Interviewer: The target is HpaR, the homoprotocatechuate degradation operon regulator from Neisseriaceae: MTEATQQQLTLNILLVQARDAVVSYYRPVLNQAGITEQQWRIIRLLSQHGTLDFQELSQQTSILRPSLTGILTRLEKLELVMRLKPASDQRRVFLKLTENGLQLFERISLLMDEQTQQLENDFSGKKLQQLENLLKELSNLNQQNANEAE

The starting binder is a 64-residue minibinder: DDDDDADDDDDEEEIEYLKQFALDILAFAKANGDGAGAKKEAAQLLKENVQWFLDFFEFFGPRR

Backbone model:
Amino acid sequence: MTEATQQQLTLNILLVQARDAVVSYYRPVLNQAGITEQQWRIIRLLSQHGTLDFQELSQQTSILRPSLTGILTRLEKLELVMRLKPASDQRRVFLKLTENGLQLFERISLLMDEQTQQLENDFSGKKLQQLENLLKELSNLNQQNANEAE
Amino acid sequence: DDDDDADDDDDEEEIEYLKQFALDILAFAKANGDGAGAKKEAAQLLKENVQWFLDFFEFFGPRR
Repeated sequence: MTEATQQQLTLNILLVQARDAVVSYYRPVLNQAGITEQQWRIIRLLSQHGTLDFQELSQQTSILRPSLTGILTRLEKLELVMRLKPASDQRRVFLKLTENGLQLFERISLLMDEQTQQLENDFSGKKLQQLENLLKELSNLNQQNANEAE
Repeated sequence: DDDDDADDDDDEEEIEYLKQFALDILAFAKANGDGAGAKKEAAQLLKENVQWFLDFFEFFGPRR
């Protein structure tokens, strides 16, 4: 096994471990709210845009369509999201927050901001910005490699 | 009974799956060499992990 391949696999393990560590700051808030990380992404997007169709939600959350269908069904059971079918286009499903969903978003946003502040205190806001910049640089290399393989 | 729906989109379960998947690729590459398959899987996983973090900064990180 080449050293480069081993380093890349080790980096993947470290990224998953770092993901676990970072999400752990928000997990108590998500658990208190009774929602998952993916459900929070949907709730936040709908609060920002008012209504979105199914394809817009899938694209902007990076949640694939089969998974998104189940997640939305659970959000409806929780009375946080509602589906709209306009009479003019019954093939498109639109989604919006219910009043309960908006109230949950407003309350949880403040708690999420508190956890972000704690993460910045523990790791530093500067290091978080550096990490984001490095991940953007690395992402651009993957995009370059994909374009060249074409 | 009713917790199997929550398990499908639980972030803790996805994290454990991703850790094990990376370890499995590593073990395979150590045993069999890092042919095109192991390199492809490692690169694809890296792309997904990097994208998750970029999305994290979009949805959870400090607002700019």

What is the site like?

Designer: It is mostly helical. The target offers hydrophobic side chains such as Leu9, Ile13, Leu15 and Leu135, alongside charged ones such as Arg19, Arg27 and Glu37. Every structure and binding effect here is computed, not measured. Each design modifies the best one so far, which we call the template.

Interviewer: Is A22Q an upgrade or a downgrade for binding?

Designer: A predicted downgrade. Binder Ala22 rests against target Ile13. Glutamine adds hydrogen bonds to the target's Asn12 and Leu9 backbone, but neighbouring binder Leu23 loses Ile13. This spot probably prefers something small and nonpolar.

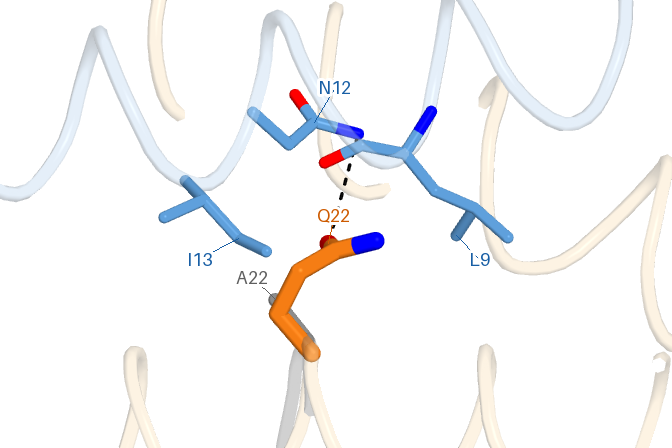
A22Q beside target Leu9, Asn12 and Ile13, with the old side chain gray, the new one orange and target residues blue. Only one of the repeated predictions is pictured each time, with dashes for its possible hydrogen bonds; a bond that most other predictions lack is treated as absent in the text.

Interviewer: Would you expect G35E to destabilise the complex?

Designer: No, stability likely stays about the same, so the template stands. Unlike glycine, the glutamate reaches target Met1 and hydrogen-bonds to the Thr2 backbone. Binder Asp34 gives up those same contacts, so the effects may cancel.

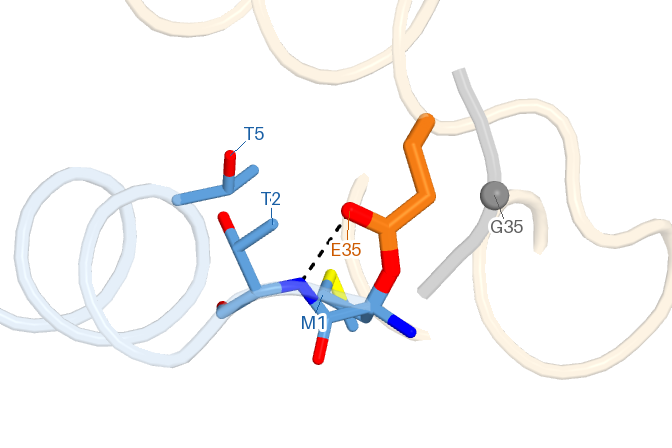
G35E with target Met1, Thr2 and Thr5.

Interviewer: What are D11G and V50A together likely to do to binding?

Designer: Likely diminish it. Binder position 11 loses its salt bridge to target Arg27, while the shorter side chain at 50 keeps target Leu138 and Ser139 but misses Leu135. Either loss could be responsible.

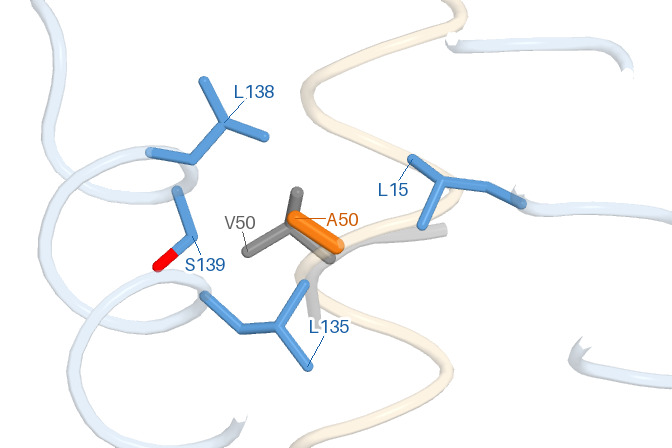
V50A with target Leu15, Leu135, Leu138 and Ser139.

Interviewer: Hypothetically, would A42F make binding worse or better?

Designer: Worse, by prediction. The ring keeps alanine's contact with target Leu9 and adds Thr5 and Gln8. However, binder Ile25 and Leu23 lose target Leu9 and Ile13 respectively, suggesting that the bulk displaces the adjacent helix.

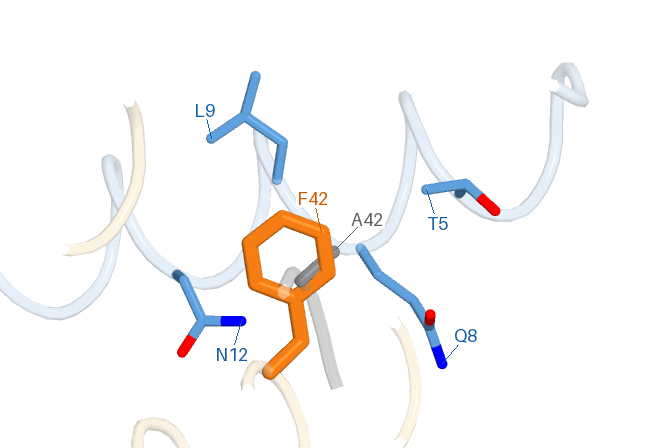
A42F with target Thr5, Gln8, Leu9 and Asn12.

Interviewer: Is F57I with R64D an upgrade or a downgrade?

Designer: A large predicted downgrade, with no reliable binding position. In the template, binder Phe57 lies against target Leu128, Leu131 and Glu132, and binder Arg64 pairs with Glu132. Losing the ring or reversing the charge could each disrupt that patch.

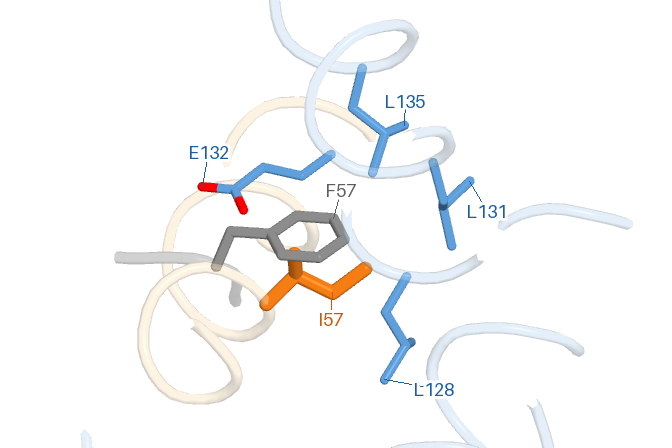
F57I with target Leu128, Leu131, Glu132 and Leu135.

Interviewer: Would you expect D3E with D9A to destabilise the complex?

Designer: No, it is likely stabilised, and this becomes the template. Binder position 3 has no lasting contact either way. In the loop, Asp9 touches target Thr36 and Ile71, whereas alanine only grazes Gln38. Binder Asp5 gains a salt bridge to target Arg74. Removing a charge beside Ile71 may help, but neither change is isolated.

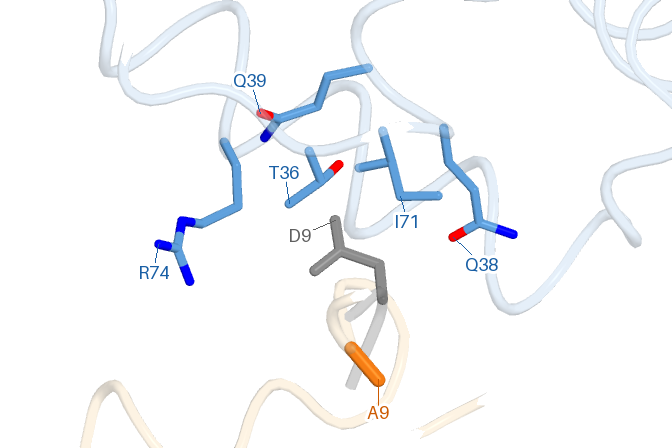
D9A with target Thr36, Gln38, Gln39, Ile71 and Arg74.

Interviewer: What are D8A, D11G and F57L likely to do to binding?

Designer: Likely diminish it sharply. Binder position 8 loses target Ile71 and Arg74, and position 11 loses its Arg27 salt bridge. Leucine at 57 keeps only target Glu132, apparently too short for Leu128 and Leu131. The blame cannot be divided.

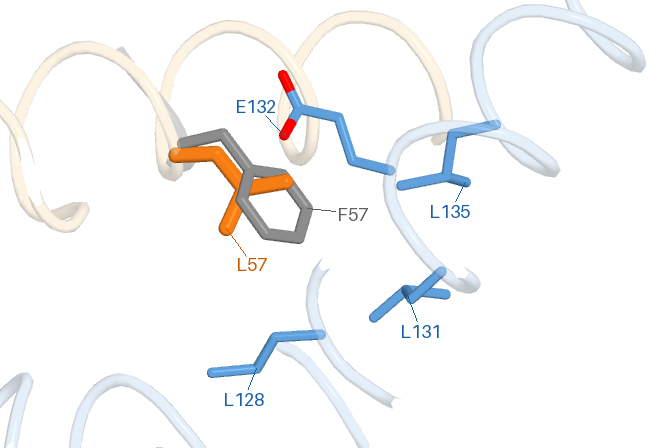
F57L with target Leu128, Leu131, Glu132 and Leu135.

Interviewer: Hypothetically, would P62F make binding worse or better?

Designer: Neither, by prediction, so the template stays. Binder Pro62 touches target Glu120, while phenylalanine finds no consistent partner. That contact seems dispensable.

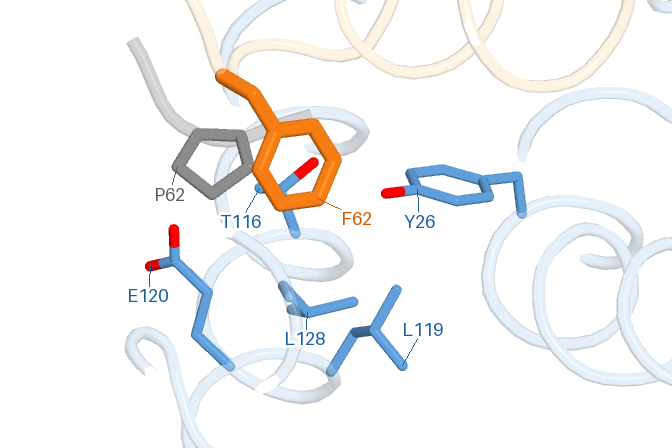
P62F with target Tyr26, Thr116, Leu119, Glu120 and Leu128.

Interviewer: Are D7G, A9G and L46I an upgrade or a downgrade?

Designer: A predicted downgrade. The glycines replace binder residues with only faint contacts and may loosen the loop. Isoleucine at 46 touches more target residues, adding Gln8 and Leu15, but the backbone hydrogen bonds from binder positions 42 and 46 to target Asn12 disappear. Any of these might matter.

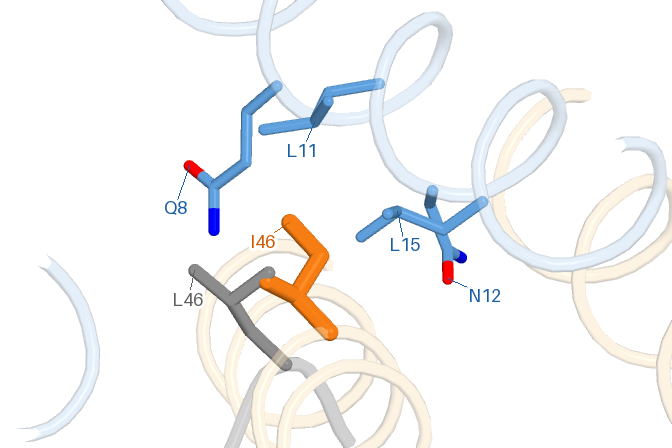
L46I with target Gln8, Leu11, Asn12 and Leu15.

Interviewer: Would you expect K39F, K47P and F60P to destabilise the complex?

Designer: Yes, likely severely, and no dependable complex emerges. The binder's two lysines hardly reach the target, but its Phe60 sits against target Tyr26, Trp40 and Met112. Removing that ring could hurt, as could placing prolines in a helix, where they interrupt backbone hydrogen bonding.

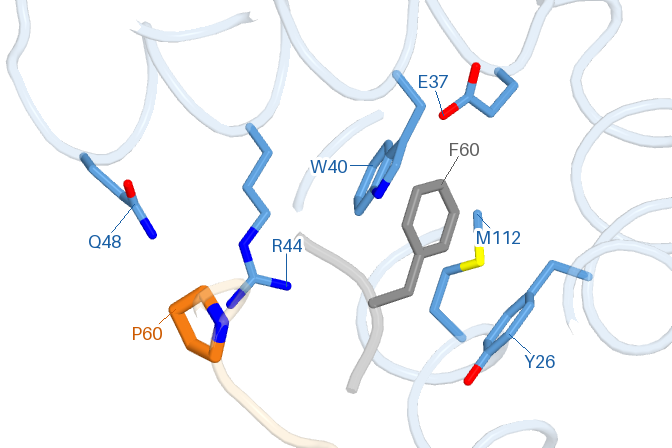
F60P laid onto the earlier design's pose, with target Tyr26, Glu37, Trp40, Arg44, Gln48 and Met112.

Interviewer: What are D8A, A42F and P62F likely to do to binding?

Designer: Likely enhance it, making this the template. Binder position 8 trades target Arg74 for Thr36 while keeping Ile71. Phe42 again covers target Thr5, Gln8 and Leu9, and Phe62 stays unengaged. Binder Ala9 and Glu14 also engage target Gln38. Alone, on earlier templates, A42F ranks worse and P62F about level, so context probably matters and no single change earns the credit.

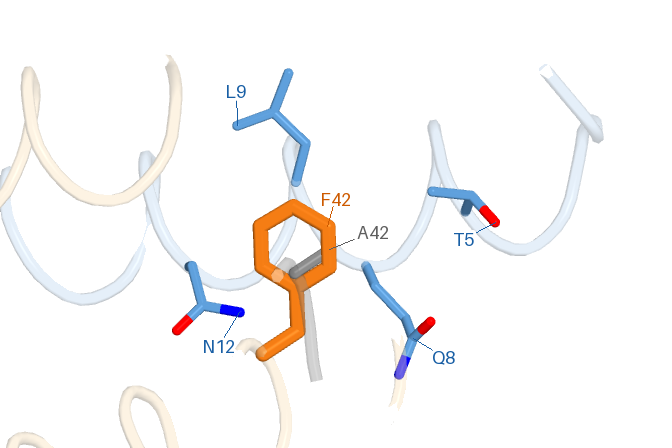
A42F with target Thr5, Gln8, Leu9 and Asn12.

Interviewer: Hypothetically, would D11R make binding worse or better?

Designer: Much worse, by prediction. Binder Asp11 forms a salt bridge with target Arg27 and touches Val23 and Glu37. Arginine holds none of these, and binder Glu14 loses its bridge to target Arg41. Repulsion from Arg27 is a plausible cause.

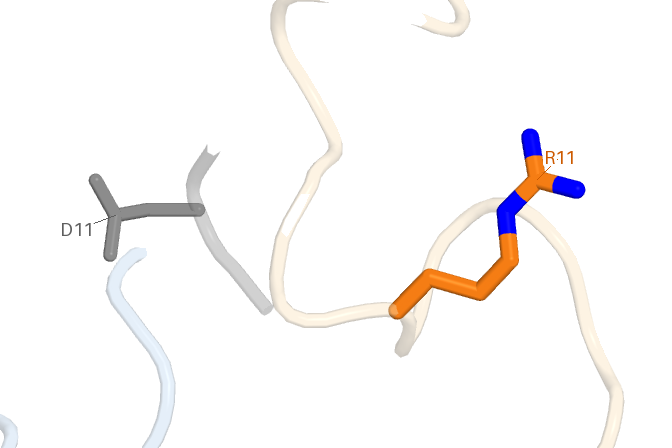
D11R with the old binder laid onto the new pose, and no target residue close enough to draw.

Interviewer: Is N49L with W52F an upgrade or a downgrade?

Designer: A steep predicted downgrade, with the binder's placement left uncertain. In the template, binder Asn49 only skims target Asn12 and its neighbours, while Trp52 contacts target Arg19, Val22, Val23 and Arg41 and hydrogen-bonds to Glu37. Both replacements remove hydrogen-bonding groups, which this partly polar surface may need.

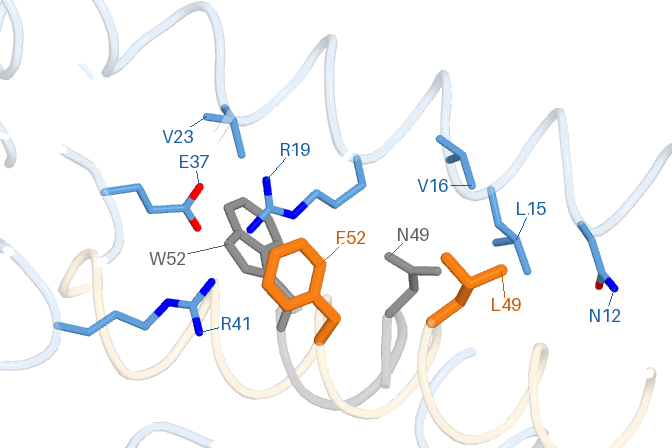
W52F and N49L with target Asn12, Leu15, Val16, Arg19, Val23, Glu37 and Arg41.

Interviewer: Would you expect A9E with E14I to destabilise the complex?

Designer: Yes, likely by a wide margin. Binder Glu14 bridges target Arg19 and Arg41 and hydrogen-bonds to Gln38, whereas isoleucine merely touches Gln38. Binder position 9 trades its backbone bond to Gln38 for contact with target Ile71. The lost salt bridges are plausible culprits, though the changes come together.

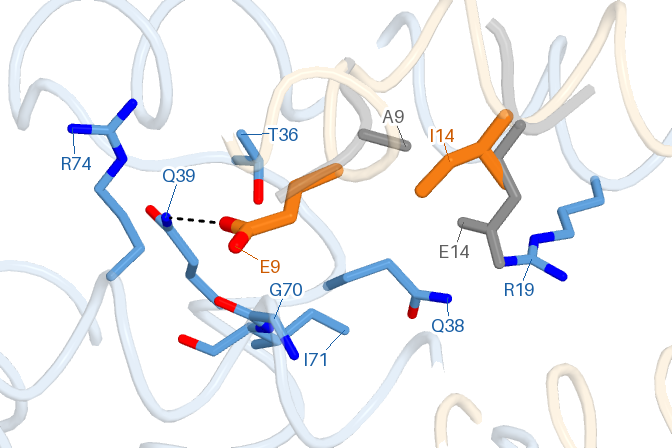
E14I and A9E with target Arg19, Thr36, Gln38, Gln39, Gly70, Ile71 and Arg74.

Interviewer: What's F53L likely to do to binding?

Designer: Likely diminish it. Binder Phe53 nestles among target Leu15, Ala18, Arg19 and Leu135. Leucine misses Leu15, and the binder shifts position, suggesting that the pocket needs the ring to fill it.

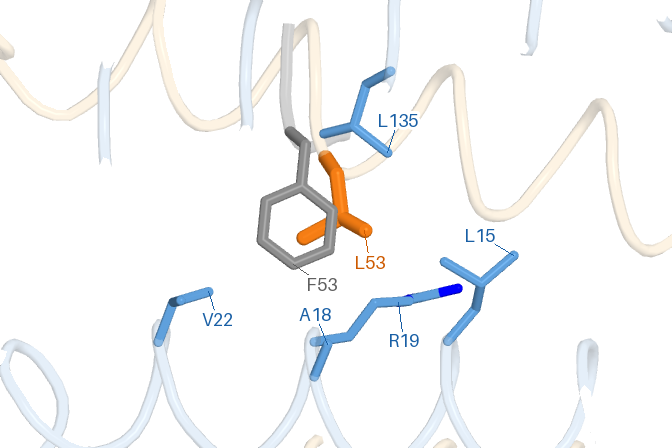
F53L with target Leu15, Ala18, Arg19, Val22 and Leu135.

Interviewer: Hypothetically, would D11F, W52Y and R64E make binding worse or better?

Designer: Far worse, by prediction, and the binder moves. Phenylalanine at 11 still touches target Val23, Arg27 and Glu37 but cannot form the salt bridge. Tyrosine at 52 keeps target Arg19 and reaches Ser62, losing tryptophan's other contacts, including the Glu37 bond. Binder position 64 is unengaged either way, so the first two changes seem likelier causes.

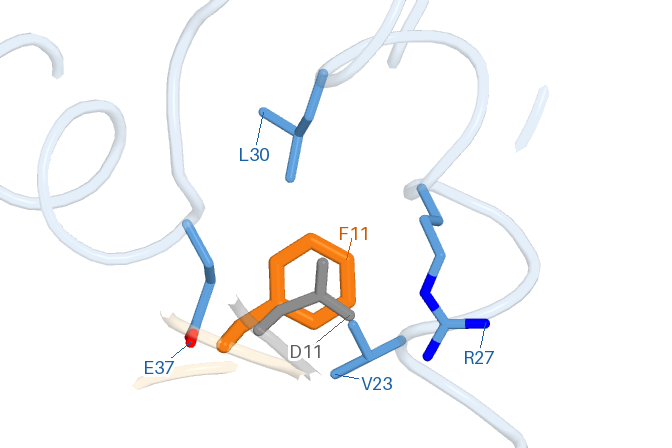
D11F with target Val23, Arg27, Leu30 and Glu37.

Interviewer: On the present template, is G35E an upgrade or a downgrade?

Designer: A predicted upgrade, and it becomes the template. Where glycine holds nothing, binder Glu35 lies against target Met1 and hydrogen-bonds to Thr2 and Thr5. Binder Asn49 also gains a bond to target Asn12. Binder Asp34 has already left Met1, so the glutamate may now add a grip where earlier it only replaced one.

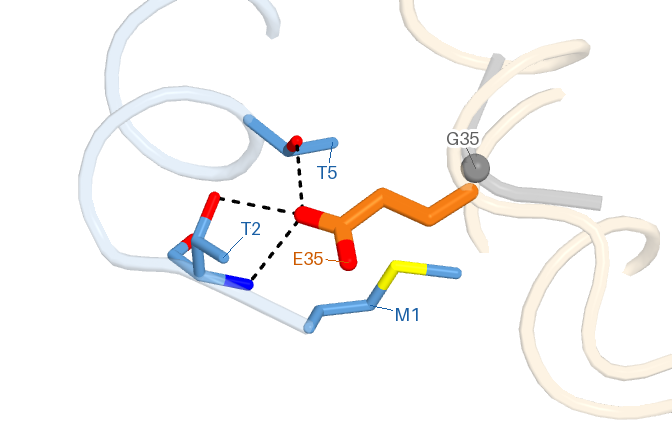
G35E with target Met1, Thr2 and Thr5.

Interviewer: Would you expect A43H to destabilise the complex?

Designer: Yes, it is likely destabilised. Binder Ala43 has a backbone hydrogen bond to target Asn142. Histidine loses it and only brushes target Gln8, while binder Glu14 loses its salt bridges. The larger side chain may unsettle the fit.

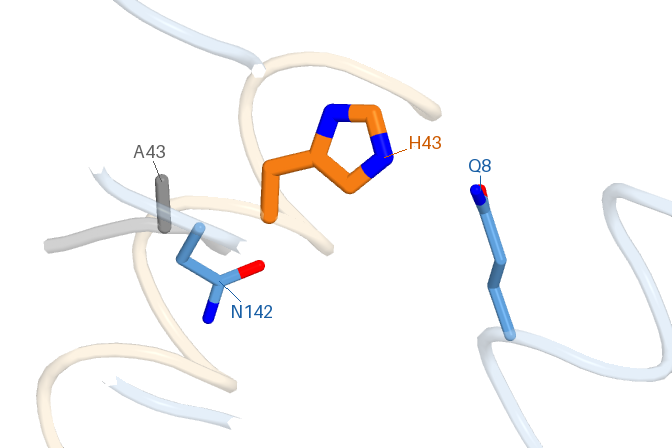
A43H with target Gln8 and Asn142.

Interviewer: What's W52F alone likely to do to binding?

Designer: Likely diminish it. Phenylalanine keeps target Arg19, Val23 and Arg41 but loses Val22 and the Glu37 hydrogen bond. Tryptophan's size and ring NH probably both contribute, consistent with the tyrosine design.

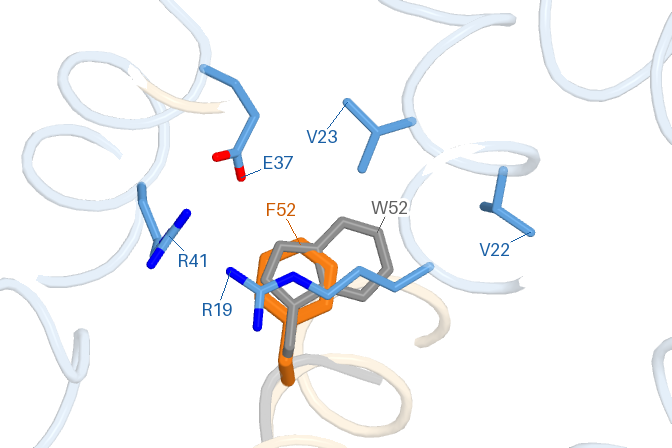
W52F with target Arg19, Val22, Val23, Glu37 and Arg41.

Interviewer: Which design is best overall?

Designer: The one carrying D3E, D8A, D9A, G35E, A42F and P62F. It is predicted to bind far better than the start, with a confidently modelled interface: DDEDDADAADDEEEIEYLKQFALDILAFAKANGDEAGAKKEFAQLLKENVQWFLDFFEFFGFRR

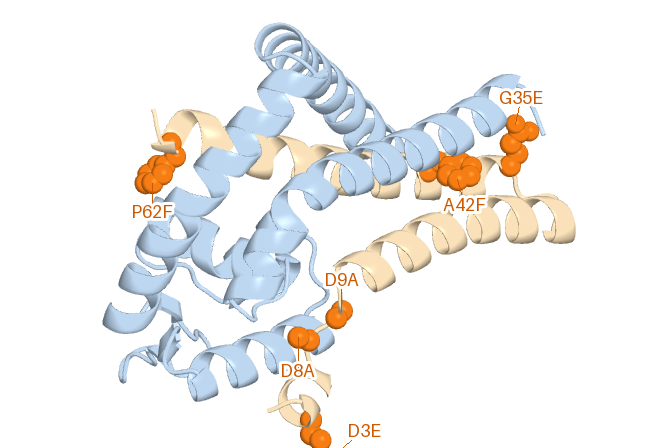
The whole final complex, target pale blue and binder pale orange, with side chains that differ from the start as orange spheres.

Interviewer: What does this target want from a binder?

Designer: The predictions favor large aromatics on the binder's long final helix: Trp52 against target Val22 and Glu37, and Phe53 between target Leu15 and Leu135. They also favor acidic groups, with binder Asp11 facing target Arg27 and, in this template, binder Glu35 bonding to target Thr2 and Thr5.

Combined changes give weaker support for keeping binder Phe57 against target Leu128 and Leu131, and binder Glu14 between target Arg19 and Arg41. The same goes for alanines at binder positions 8 and 9, while Phe42 appears to depend on context.

The predictions argue against enlarging binder Ala22 or Ala43, shrinking the central aromatics or removing the negative charge at 11, and probably against prolines within that helix. Extra contacts at one position seem to help only when the rest of the interface can accommodate them.